# A two-helix minibinder against an Alistipes sigma-70 factor

An arginine on the target drew the eye first: the starting binder packed against it, formed a salt bridge with its side chain and hydrogen-bonded to its backbone. The target was an RNA polymerase sigma-70 factor from Alistipes, or possibly one domain of it, and the binder had 63 residues. Every structure and binding outcome here was computed, not measured.

Target: MGHIPSDISLFNDLFTKHKDRFVRFATTYVRDWSTAENLVADSFIYYWEHREDIRSTENLPAYILTVVKHKCLNYIRREKLTADISDRIRSYVKWDQDVRIASLEACDPQQLFSQEIQQIVEQTLAGLPTQTRRIFNMSRLDNLPQKEIARLCGMTMKGVEFHIGRALRALRETLKDYYLFFVFLFLNF

Starting binder: QISPEALQRIFQDLADQFYDEAKDSDLPEGEKELLEAIGDAFELFALYLSRKRRRERRRRRRR

That arginine was R140. Each mutant was built on the incumbent, the best design so far, and compared with it. Changes always name binder residues, and the partners they touch belong to the target.

## The R140 and L168 edge

The first mutant was D13->H + L35->I + A37->V. Binder D13 had formed the salt bridge with R140 and packed on L168, L35 had grazed R172, and A37 had rested on V183 and F189. Once these changes were in the sequence, predicted affinity was far lower. No reliable pose emerged. Histidine cannot replace aspartate's negative charge, a plausible cause, though the other changes may have contributed.

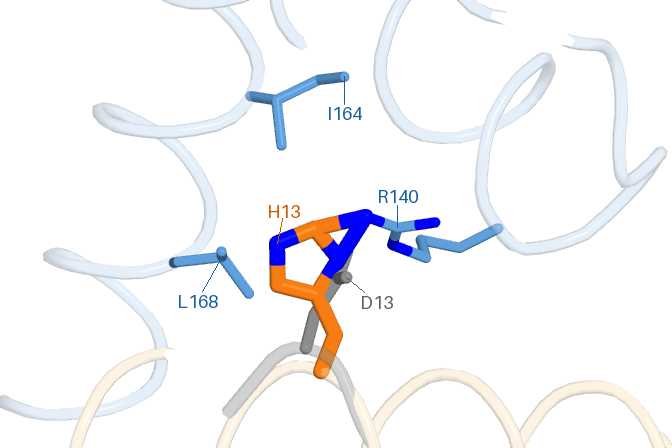
D13->H near R140, I164 and L168, with the old side chain gray, the new one orange and target residues blue. Here and below, any dashes link polar atoms that lie close in one sampled model; a bond that most other predictions lack is treated as absent in the text.

In Q17->F + L47->K + K52->Y, binder Q17 had lain against L168, L47 against Q97, and K52 just within reach of Q111. Predicted affinity for the target was sharply reduced. Y52 found P109, but F17 and K47 had no lasting partners. The binder shifted, and its L7, I10 and L14 each lost target packing, suggesting that the first helix was less well seated.

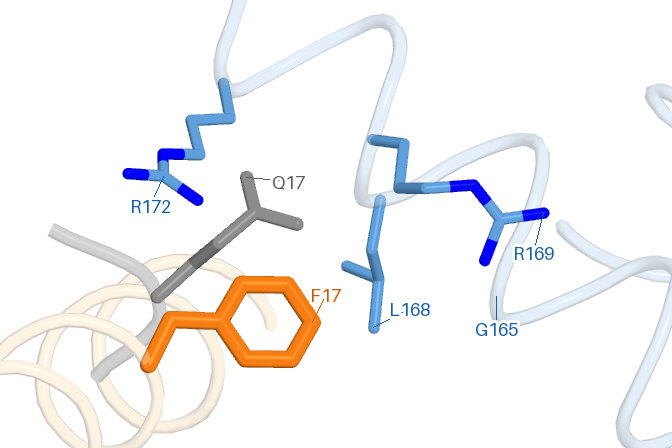
Q17->F with target G165, L168, R169 and R172.

## The second helix and its seat

L44->N replaced a leucine that had packed against target R100. The predicted result was an improvement, and this mutant became the incumbent. N44 lay on F186 and hydrogen-bonded to its backbone, which leucine's side chain cannot do. The pose shifted: binder F11 gained L175 and F182, and A41 gained F182, while some contacts, including L47 with Q97, disappeared. The amide probably favored this seating along the target's hydrophobic tail.

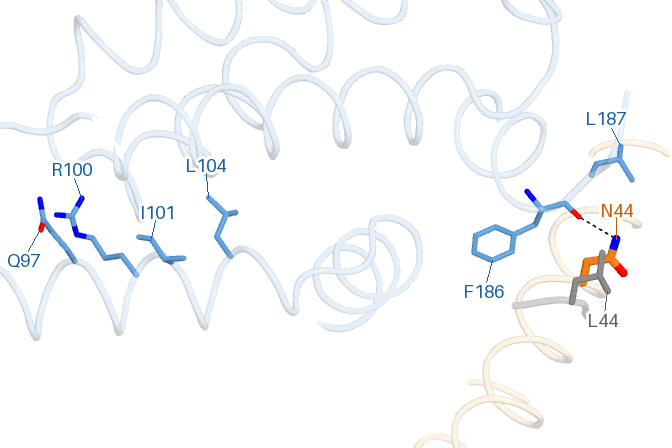
L44->N with target Q97, R100, I101, L104, F186 and L187.

Next came E21->A + F42->Y + Y48->V. Binder E21 had paired with R172, F42 had packed on Y179 and F182, and Y48 had touched Q110 and F186 while hydrogen-bonding to the Q111 backbone. The combination was expected to lower affinity greatly. The binder adopted a different pose, with A21 on Y92, Y42 at D96 and V99, and V48 on F182 and L187. Losing a salt bridge while altering two aromatic residues may have left too little to hold the earlier arrangement.

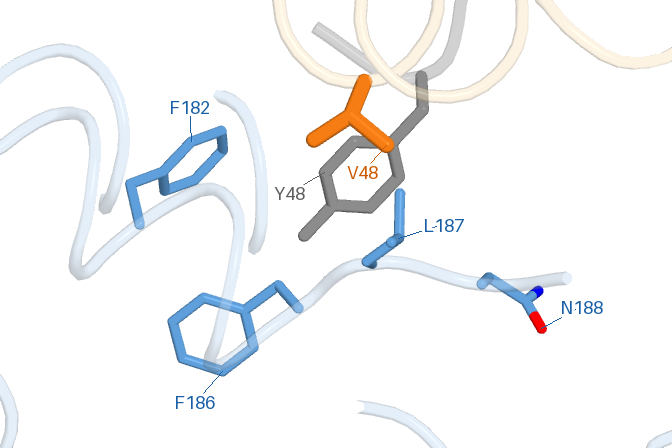
Y48->V with target F182, F186, L187 and N188, the old binder laid onto the new pose.

For A6->L + I38->Q + F45->Q, the original partners were L141 for A6, Y179 for I38, and S114, I117, F182 and F186 for F45. The modelled grip loosened markedly. In a shifted pose, L6 touched R140 and L141, Q38 touched V183, and Q45 moved to Y179. Putting polar amides on a greasy face was the likely cost, though no change was tested alone.

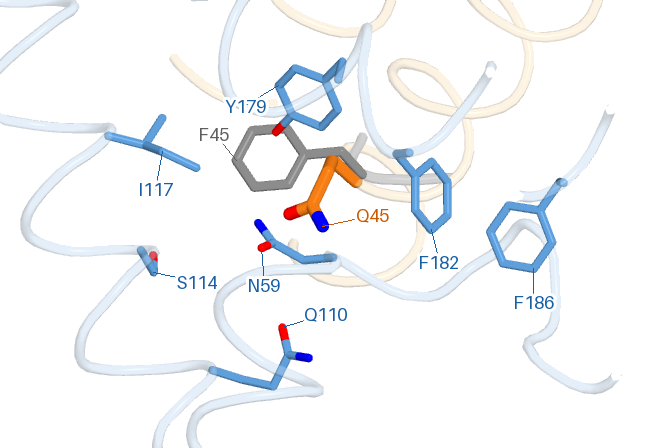
F45->Q with target residues including S114, I117, Y179, F182 and F186.

## The hydrophobic center and its margins

L34->V shortened a binder residue with no persistent target contact in the incumbent. By prediction, it neither helped nor hurt binding appreciably, and it was not kept. Valine found no partner either, consistent with a position outside the interface.

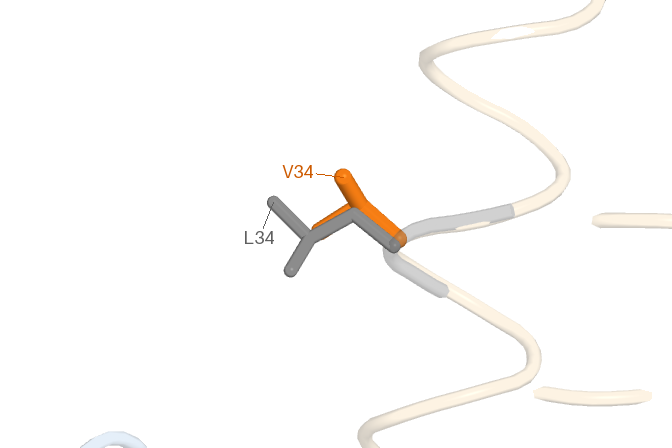
L34->V, with no target residue near enough to draw.

F11->G removed a ring that had packed against target I117, V121, L175 and F182. With glycine there, computed affinity was much lower. G11 made no stable contact, and binder F45 lost I117 as well. This single change showed the importance of F11: its removal probably emptied a hydrophobic pocket, and glycine may also have weakened the helix.

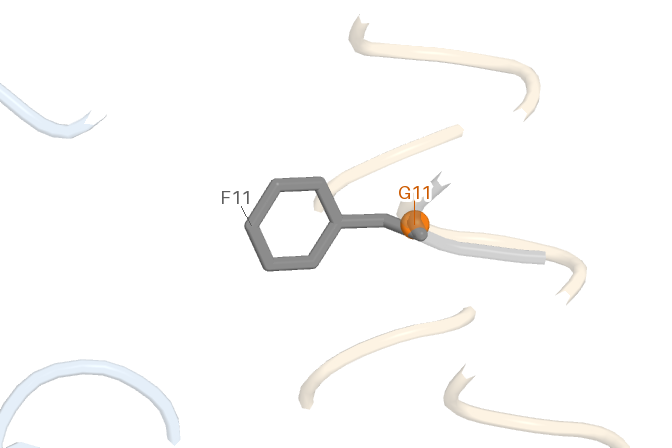
F11->G, the old binder laid onto the new pose, with no target residue near enough to draw.

A37->I enlarged an alanine that had only brushed target V183 and L187. Predicted affinity was essentially unchanged, so the incumbent stayed. I37 packed on both, binder N44 gained a bond to the L187 backbone, and N44 and Y48 reached F189. The contacts do not explain why this brought no benefit.

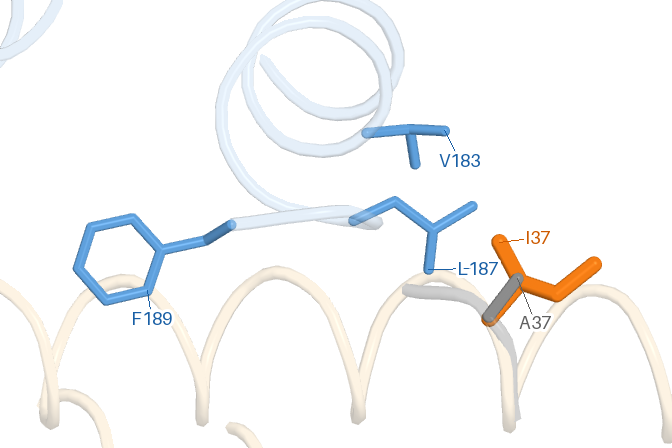
A37->I beside target V183, L187 and F189.

Q1->E + F11->Y + F42->I altered a glutamine that had skimmed Q118 and E122, along with both rings that met target F182. The prediction was a major setback, with no trustworthy pose. A buried hydroxyl at 11, lost aromatic surface at 42, or repulsion between binder E1 and target E122 could each have contributed.

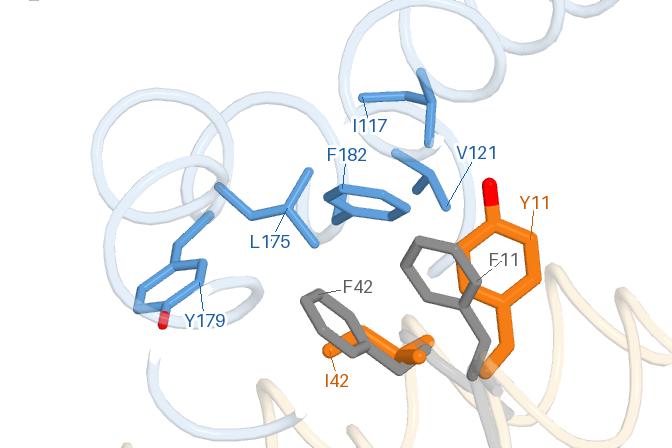
F11->Y and F42->I laid onto the earlier pose, with target I117, V121, L175, Y179 and F182.

## Around R172 and L187

In Q17->A + E21->Q + E31->V, binder Q17 had packed on L168, E21 had formed the R172 salt bridge, and E31 had lacked a regular partner. Together the changes were expected to weaken binding severely. Q21 still hydrogen-bonded to R172, but A17 only grazed that arginine, V31 stayed unengaged, and binder I2 lost V121. A neutral amide may have been a poor substitute for the charge, with the lost L168 packing adding to the cost.

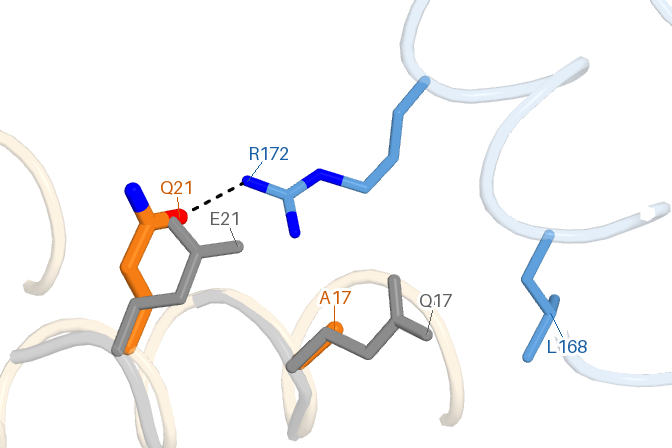
Q17->A and E21->Q beside target L168 and R172.

A37->L returned to the alanine lying lightly against V183 and L187. The predicted grip neither tightened nor loosened noticeably, and alanine was retained. L37 packed on L187. As with isoleucine, extra bulk at this margin apparently fitted without adding much.

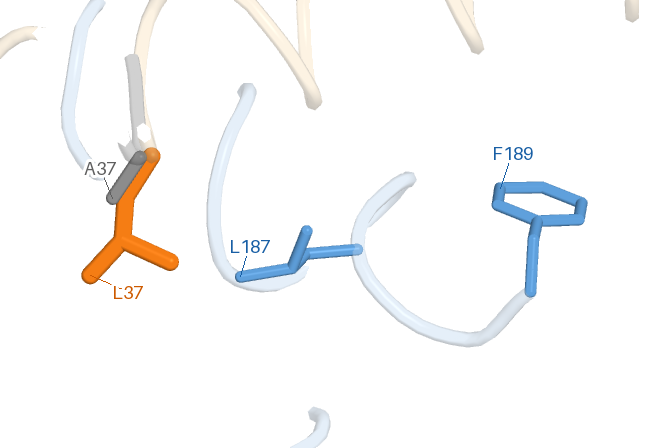
A37->L beside target L187 and F189.

## Packing along both helices

A6->N + F42->I + Y48->K changed the residues facing L141, the Y179 and F182 pair, and Q110, Q111 and F186, respectively. In the calculation, this hurt binding badly. N6 added a hydrogen bond to the L141 backbone and I42 kept its partners, but K48 turned to T57, and binder F45 lost S114. Giving up tyrosine's ring and hydrogen bond seemed a likely cause, although I42 may also have packed less well.

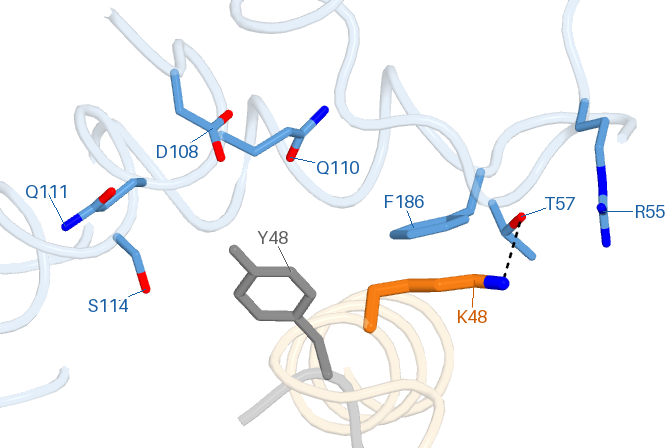
Y48->K with target residues including T57, Q110, Q111 and F186.

Before I10->L + A41->G + N44->Q, binder I10 had packed on F136 and R140, A41 on F182 and V183, and N44 on F186, with a bond to its backbone. With these changes in place, predicted affinity was lower. L10 traded R140 for V121 and L171, G41 barely reached the target, and Q44 kept the packing but lost the hydrogen bond. Glutamine may have been too long for that geometry, and glycine too small to fill its space.

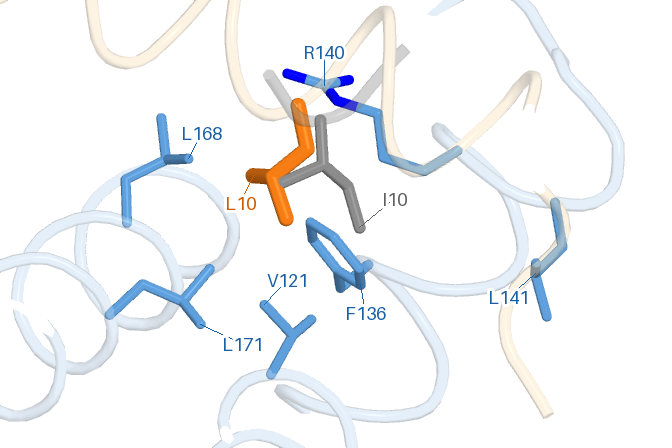
I10->L with target V121, F136, R140, L141, L168 and L171.

## The N-terminal loop and the target's tail

In Q1->S + I38->L + D40->R, binder Q1 had lightly touched Q118 and E122, I38 had packed on Y179, and D40 had grazed L187. Predicted affinity improved, and this mutant became the incumbent. S1 and L38 kept the same partners, while R40 packed on L187, presumably through its long aliphatic stem. Elsewhere, binder Q17 hydrogen-bonded to R172, A41 reached F186, and N44 bonded to the L187 backbone. Closer seating may explain the gain, but the credit belonged to the set.

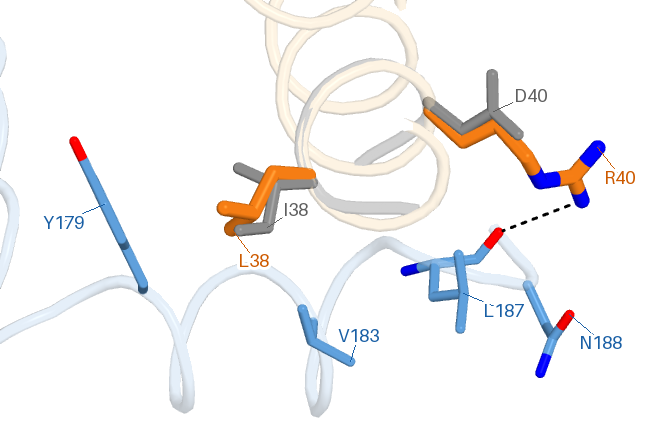
I38->L and D40->R with target Y179, V183, L187 and N188.

I2->R + A6->L + R40->W followed. Binder I2 had packed on V121 and E122, its backbone hydrogen-bonding to Q118 and E122, while A6 had rested on L141 and R40 on L187. The modelled outcome was a setback. W40 kept L187 and bonded to its backbone, but R2 moved to L141, L6 moved to R140, and binder I10 lost R140. Releasing the N-terminal anchor may have outweighed anything tryptophan added.

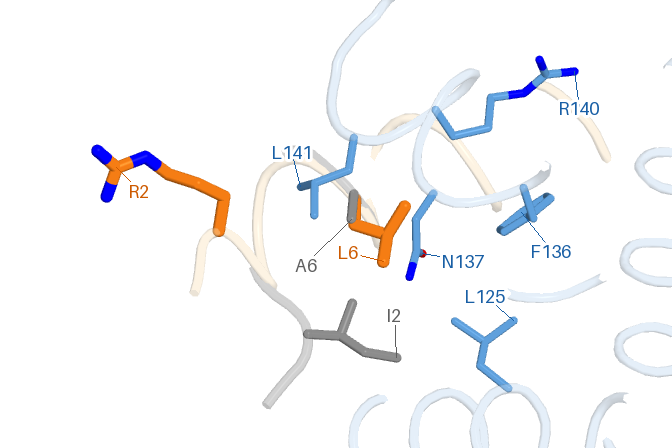
I2->R and A6->L with target L125, F136, N137, R140 and L141, the old binder laid onto the new pose.

## What the target asks of a binder

The best design carried Q1->S + I38->L + D40->R + L44->N. Its interface was confidently modelled, and it was predicted to bind far better than the starting design.

Final binder: SISPEALQRIFQDLADQFYDEAKDSDLPEGEKELLEALGRAFENFALYLSRKRRRERRRRRRR

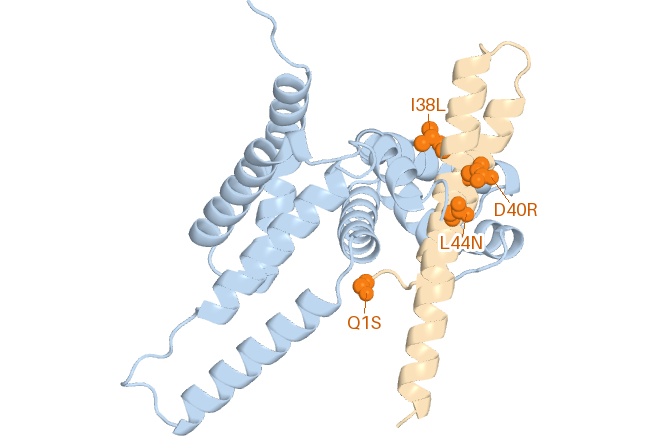
The final complex, target pale blue and binder pale orange, with side chains differing from the start as orange spheres.

The predictions favored a hydrophobic center, with binder F11, F42 and F45 gathered around target F182 and covering I117, V121, L175 and Y179. At the tail they favored a short amide at 44 to bond to the F186 and L187 backbone, with A41 and Y48 alongside. The single changes at 11 and 44 gave the clearest evidence; the other preferences rested on contacts and combined changes.

At the edges, the favored design kept acidic D13 and E21 opposite target R140 and R172, Q17 across L168, I2 against V121 and a small A6 against L141. L38 and R40, adopted together with S1, lay against Y179 and L187. Positions 34 and 37 tolerated the single aliphatic swaps without predicted gain. The predictions argued against removing the F11 ring and, less directly, against making the aromatic face polar, neutralizing those acids or displacing the N-terminal anchor.